Nanobody substitutions against a bacterial nuclear transport factor 2 family protein

The target, a bacterial protein of the nuclear transport factor 2 family, had just one histidine, and it sat in a loop at the binding site. The site also took in a short strand and several helices. All structures and binding effects described here were computational predictions, with no experimental measurement behind them.

Target sequence: MGDDDGARRARNQALYERMTAAQNAKDAAGFLACFTDDVVFEAPAYTKHGEPIAVGRDAMGAMFEVLKQKFDTMDYRVKRFIPAVDPDLVIVEVTGDNAVAGTDKRYRNQYLFLVGCRDGRIASIYEYSNPQVYADAVD

Starting nanobody, 115 residues: EVQLVESGGGLVQTGDSLRLSCAASGSVSDALFMAWFRQAPGKQRELVARVFINDSTNYADFAKVRFTISRDTAKQTVYLQMSSLRPEDTAVYYCAVLYGGREYWGQGTQVTVSS

Folding the sequences together gives this model.
Amino acid sequence: MGDDDGARRARNQALYERMTAAQNAKDAAGFLACFTDDVVFEAPAYTKHGEPIAVGRDAMGAMFEVLKQKFDTMDYRVKRFIPAVDPDLVIVEVTGDNAVAGTDKRYRNQYLFLVGCRDGRIASIYEYSNPQVYADAVD
Amino acid sequence: EVQLVESGGGLVQTGDSLRLSCAASGSVSDALFMAWFRQAPGKQRELVARVFINDSTNYADFAKVRFTISRDTAKQTVYLQMSSLRPEDTAVYYCAVLYGGREYWGQGTQVTVSS
């Protein structure tokens, strides 16, 4: 008898929260441990031709290092989880409030993430957020 | 503002090699990636290769064996070394960078591979 959907959903939500905690702590090893080797990160509002932002754990690491340099503090908070019929799909609203390094600016964005989980790890992330808010903060 | 200028395109024969260059007008040292895309007539623009700030790379399947992306961070330049060119590689090749949350694009350089 396999796991029921509720328990599986709860474990995948806890996985997402572990990833968020690692982000907030700037813990690169903890962050990367949450992903499969072949993870795909897409943020459609940030690309013009639908290409993913990062493919593979190494590219996720590159992305995280860029973000760590841009922000003195990171404060991503789960606003709510939205249960999906597929227990391996985490749908989550997140708020972010990050101090921009070298300035008194704050980067505040609202996020909707679609997160695909496989084998206790994150295999895909689709980010929907406001790219103009990001660009204004870090440019 | 980042401006990108590609060079090195031209008319070549099947089997030839060609090196494309893309120079950035400003510092892009903290860009997440620098990349080459291409667009053949009547087709959608597609990724050829990209190199990330940590030197990891992604290649399209058609490019994995025949093409090599590299960069010279001191010169703010990304290169695409293409070998064993085929007529189906005929396209406009575009340089792109993802910097500061924005994608910047060059004007493109034409590569034409004749039989």

Numbering ran sequentially along each chain, not by an antibody scheme. At the start, the binder's framework residues R45 and W105 lay against that histidine, target H49. The binder's CDR1 and CDR2 loops met the helix carrying target A62 and V66, while CDR3 reached both the histidine's loop and the C-terminal end of the target. A script chose the substitutions, and each design was built on and compared with the incumbent, the best design up to that point.

Design 1. F52W/N54I, both in CDR2, was predicted to weaken binding. Binder F52 had rested on target A59 and A62, and binder N54 had hydrogen-bonded to the backbone of target D58. Tryptophan needs more room and isoleucine has no polar side chain, so either could have been costly. The variant had no reliable pose to show which.

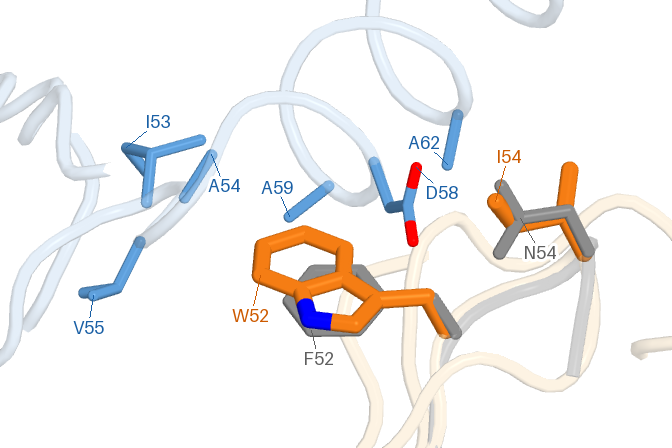
F52W/N54I overlaid on the earlier pose near target D58, A59 and A62, with old side chains gray, new ones orange and target residues blue. Here and below, any dashes link polar atoms that lie close in one sampled model; only those that persist from model to model count as bonds in the text.

Design 2. R50K/F52I came out behind in the prediction. In CDR2, binder R50 had donated a hydrogen bond to the backbone of target P52. Lysine kept the charge but had less reach, while isoleucine removed the neighboring aromatic ring from target A59 and A62. No dependable placement emerged, leaving both explanations open.

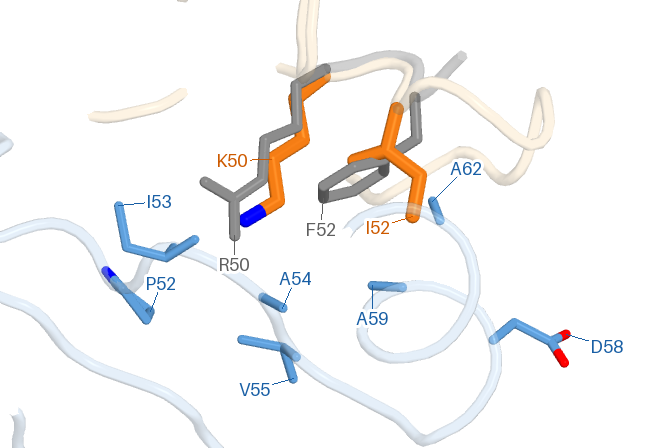
R50K/F52I overlaid on the earlier pose near target P52, A59 and A62.

Design 3. The CDR3 pair G101M/E103N was expected to reduce affinity. Binder G101 had only grazed target Y46 and Y134, whereas binder E103 lay on target T47 and hydrogen-bonded to the backbone of K48. Asparagine removed a negative charge close to target E51 but may have been too short to keep that bond. Without a trustworthy pose, methionine's part could not be judged.

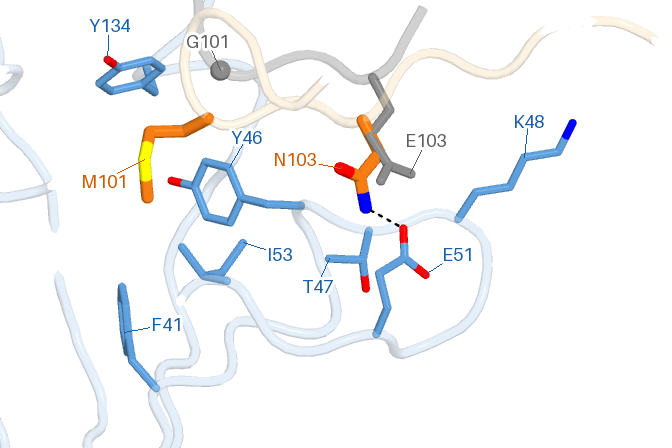
G101M/E103N near target Y46, T47, K48 and Y134.

Design 4. With S56Y/G100D, the complex was predicted to be destabilized. Both binder positions had been marginal: S56 in CDR2 near target D58 and A59, and G100 in CDR3 near target Y134, V138 and D139. Aspartate might have been repelled by D139, or tyrosine crowded, but the variant's placement was too uncertain to tell.

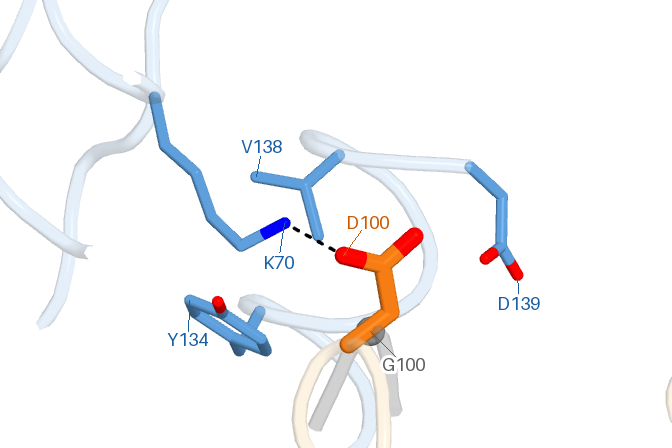
G100D near target Y134, V138 and D139.

Design 5. I53V/N54R was predicted to impair binding. In CDR2, binder I53 had covered target A62 and V66, and valine offered one carbon less. Arginine could in principle have paired with target D58, but it replaced an asparagine already bonded to that residue's backbone. No settled pose supported such a pairing.

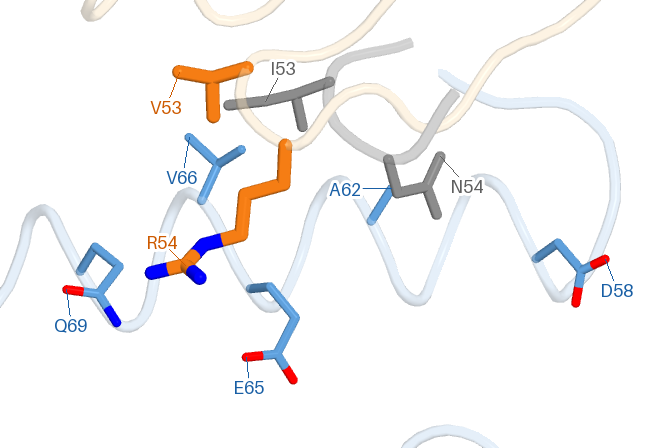
I53V/N54R near target D58, A62 and V66.

Design 6. For F52L/R102T, the prediction was weaker binding. Leucine took away the CDR2 ring on target A59 and A62. In CDR3, threonine could not reproduce binder R102's salt bridge with target D139 and had less reach toward A135. The binder was not confidently placed, and the two effects could not be separated.

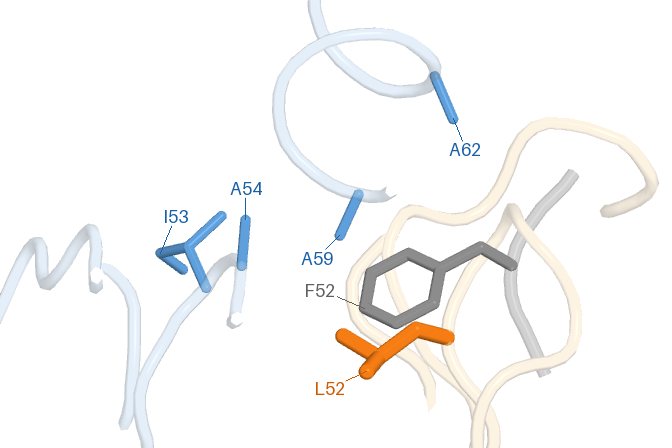
F52L near target I53, A59 and A62.

Design 7. G100V/E103H fell behind in the prediction, so the starting nanobody remained the incumbent. Valine put a branched side chain at a flexible CDR3 position that had scarcely met the target. Histidine replaced the glutamate bonded to the backbone of target K48. Lost flexibility or a lost bond was plausible, though no credible pose was available to check.

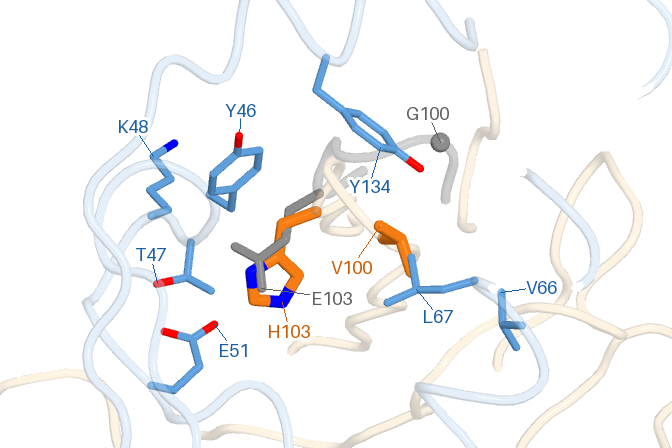
G100V/E103H near target T47, K48 and Y134.

Design 8. L32F/F33V, in CDR1, was predicted to strengthen binding greatly and became the incumbent. Binder L32 had touched target M63 and V66; phenylalanine kept both and added target I53 and L67, spanning a hydrophobic patch from strand to helix. Binder V33 settled on target I53, which the larger F33 had only brushed.

Elsewhere, binder F37 gained contact with target H49, binder R50 formed a salt bridge with target E51, and binder E103 was no longer close to that like charge. Binder F52 left target A59 for target I53, and binder N54 lost target A62. Fuller hydrophobic packing probably contributed, but neither substitution could be credited alone.

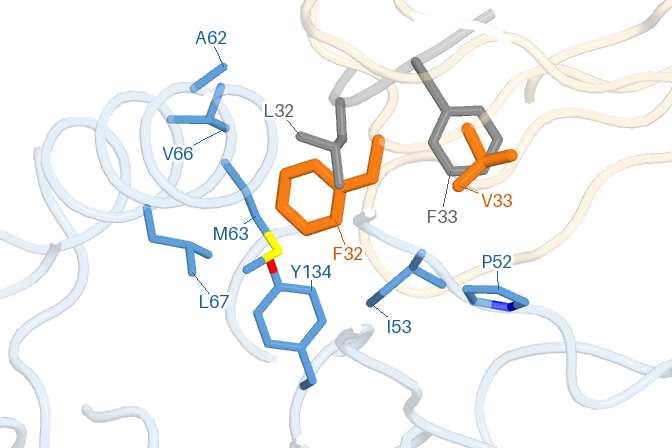
L32F/F33V near target I53, M63, V66 and L67.

Design 9. F32Y/F52G was expected to reduce affinity sharply. Tyrosine added a hydroxyl to the CDR1 ring in the hydrophobic patch. Glycine removed the CDR2 side chain that by then lay along target I53, A54 and V55. Two nonpolar contacts were thus altered at once, and the variant had no reliable pose.

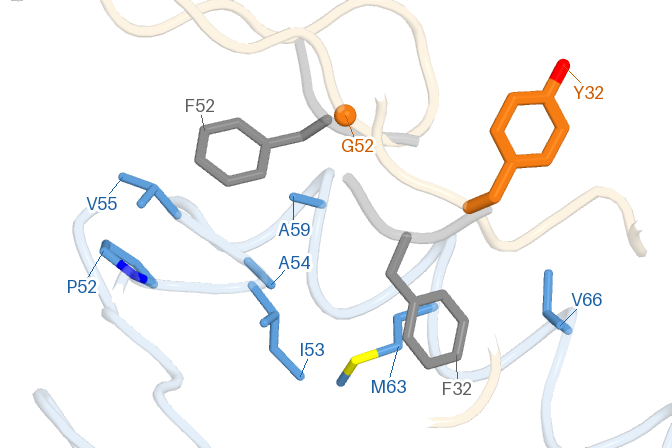
F32Y/F52G overlaid on the earlier pose near target I53, V55, M63 and V66.

Design 10. D30I was predicted to destabilize the complex severely. In CDR1, binder D30 had touched target V66 and formed a salt bridge with K70. Isoleucine might have suited the valine but offered nothing to the lysine, and the binder could no longer be placed with confidence. This position appeared to prefer a small polar residue.

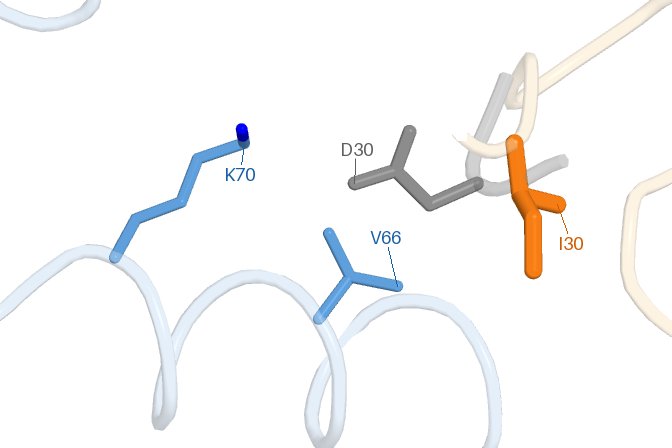
D30I overlaid on the earlier pose near target V66 and K70.

Design 11. N58Q came out ahead in the prediction and was carried forward. Binder N58, in CDR2, had made no consistent contact, and the longer glutamine only skimmed target P52 and V55. Binder F37 gained target E51 and binder F52 gained target P52, while binder I53 lost target V66. The benefit may have come from a small reseating, since glutamine's own contacts explained little.

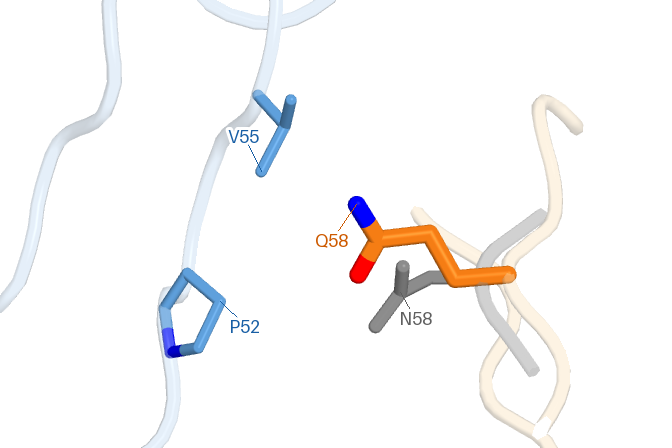
N58Q near target P52 and V55.

Design 12. R102H left predicted binding about unchanged, and the incumbent was kept. In that design, binder R102 lay on target A135 without a steady salt bridge to D139. Histidine made no lasting contact at all, suggesting that this CDR3 side chain contributed little at that stage.

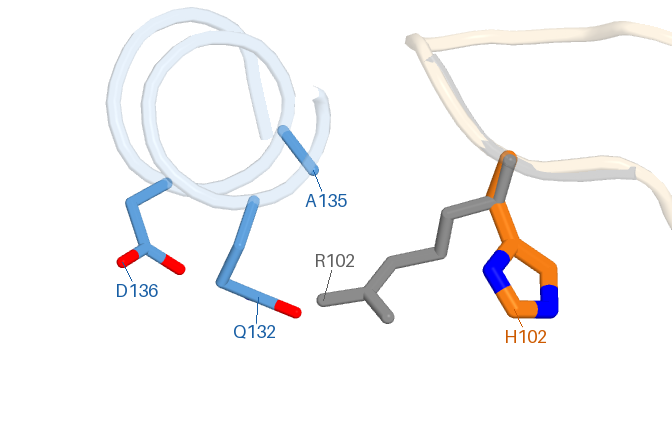
R102H near target Q132, A135 and D136.

Design 13. R50H was predicted to impair binding heavily. Binder R50 had lain along target E51 and P52, forming a salt bridge with the glutamate. With the shorter, mostly neutral histidine, the pose shifted: binder H50 met target V66, Q69 and K70 and hydrogen-bonded to Q69. Binder F37 also lost target E51, and binder N54 lost target D58. The arginine seemed to help hold the nanobody in register.

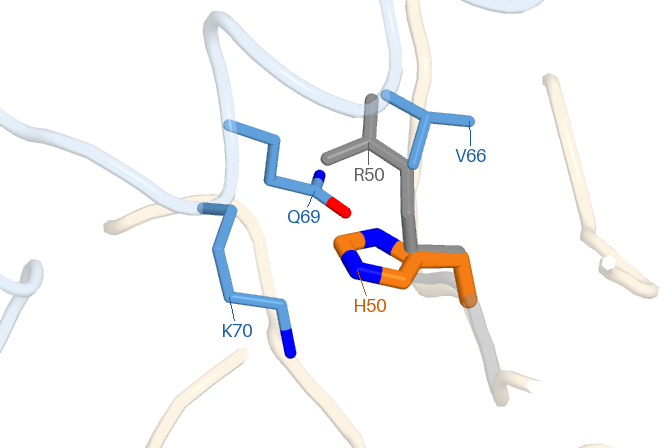
R50H near target V66, Q69 and K70, with the old binder overlaid on the new pose.

Design 14. R102N/E103V came out far behind in the prediction, with no dependable pose. These CDR3 residues had met target A135 and target T47 and K48, respectively. Because binder position 102 had tolerated histidine, the loss of E103's hydrogen bond to the K48 backbone was the likelier cause, although it was not isolated.

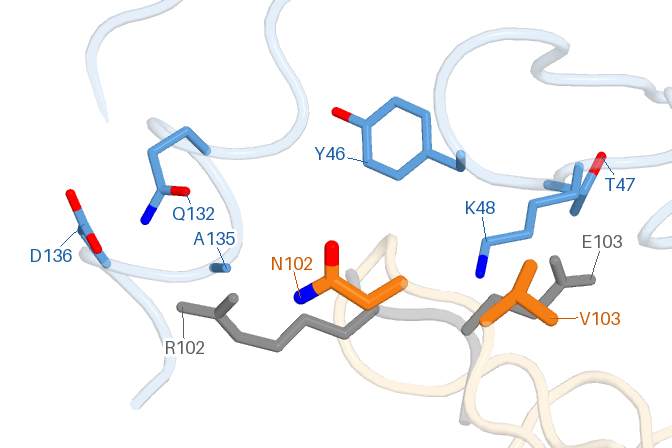
R102N/E103V overlaid on the earlier pose near target T47, K48 and A135.

Design 15. Q58Y/G100Y was expected to reduce affinity by a wide margin. Binder Y58 lost glutamine's faint CDR2 contacts. In CDR3, binder Y100 went well beyond glycine, meeting target L67, F71 and Y134, with a backbone hydrogen bond to the last. Binder N54 also gained a hydrogen bond to target D58. However, binder D30 lost its salt bridge with target K70, binder F52 lost target A54, and binder R102 lost target A135. The new contacts may have come at the expense of the wider fit.

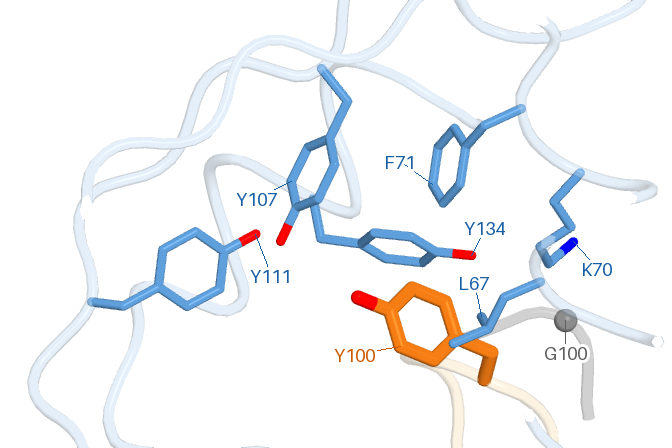
G100Y near target L67, F71 and Y134, with the old binder overlaid on the new pose.

Design 16. F32Y alone was predicted to weaken binding drastically. Binder F32 had sat among target I53, M63, V66 and L67, none of which has a side chain that makes a good partner for a hydroxyl. No convincing pose remained, plausibly because burying that group was costly. This substitution could by itself have accounted for design 9.

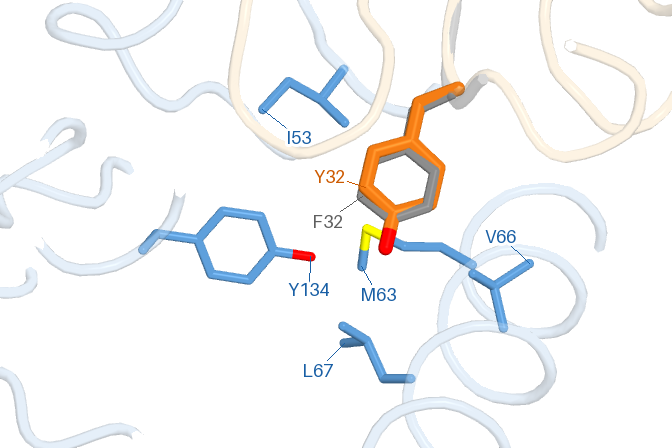
F32Y near target I53, M63, V66 and L67.

Design 17. With D30E/I53F, a large destabilization of the complex was predicted. Glutamate preserved the CDR1 charge facing target K70 but lengthened the side chain beside V66. Phenylalanine added bulk where binder I53, in CDR2, had rested on target A62. Crowding at either position was possible, but the pose was too uncertain to decide.

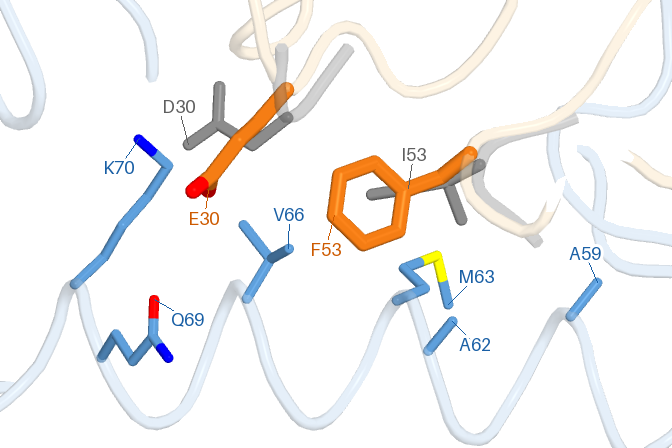
D30E/I53F overlaid on the earlier pose near target A62, V66 and K70.

Design 18. Y99L/G101L, in CDR3, was expected to enhance affinity and became the incumbent. Binder position 99 made no steady contact before or after. Where glycine had barely reached, binder L101 packed against target Y46 and Y134 and made a backbone hydrogen bond to Y134, which binder R102 now touched too. Filling the space by the two tyrosines probably helped, though G101L was not tested alone. Binder D30 lost its salt bridge with target K70, so that pairing was not indispensable.

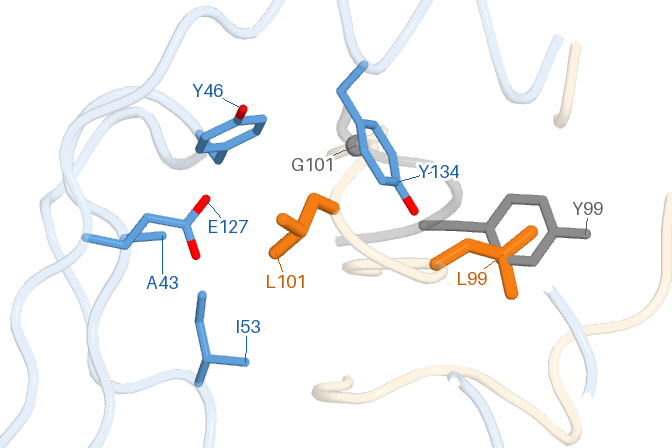
Y99L/G101L near target Y46 and Y134.

Design 18 was the best overall, carrying L32F/F33V/N58Q/Y99L/G101L. It came out far ahead of the start in the prediction, and its interface was modelled with confidence.

Final sequence: EVQLVESGGGLVQTGDSLRLSCAASGSVSDAFVMAWFRQAPGKQRELVARVFINDSTQYADFAKVRFTISRDTAKQTVYLQMSSLRPEDTAVYYCAVLLGLREYWGQGTQVTVSS

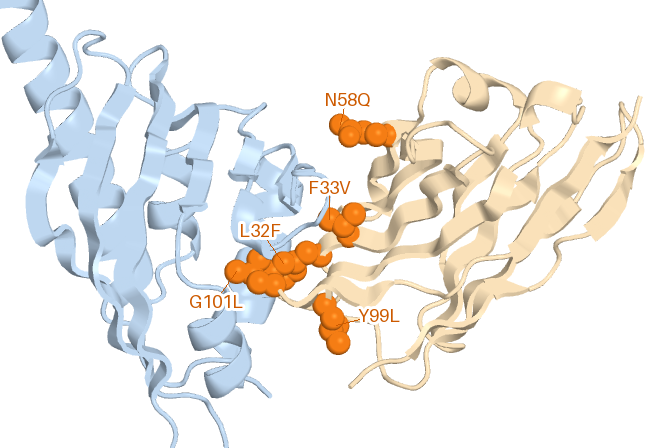
The whole final complex, with the target pale blue, the binder pale orange and side chains that differ from the start as orange spheres.

The predictions favored nonpolar coverage of two target patches. The patch of target I53, M63, V66 and L67 suited phenylalanine at binder position 32, with valine beside it at 33. Target Y46 and Y134 accepted leucine at binder position 101. Binder F52 and L98 added packing around target I53, and framework residues F37, R45 and W105 lay against target H49.

Around this core, the predictions favored a long positive side chain at binder position 50 for target E51, a small polar residue at 30, and glutamine over asparagine at 58. They supported keeping binder E103 for the backbone of target K48, along with binder I53, N54 and G100, although these were only changed in pairs. Binder position 102 tolerated histidine, even though arginine paired with target D139 in the final model. The clearest things to avoid were a hydroxyl on the binder's ring at 32, isoleucine at 30 and histidine at 50, and extra contacts at one position did not guarantee stronger predicted binding.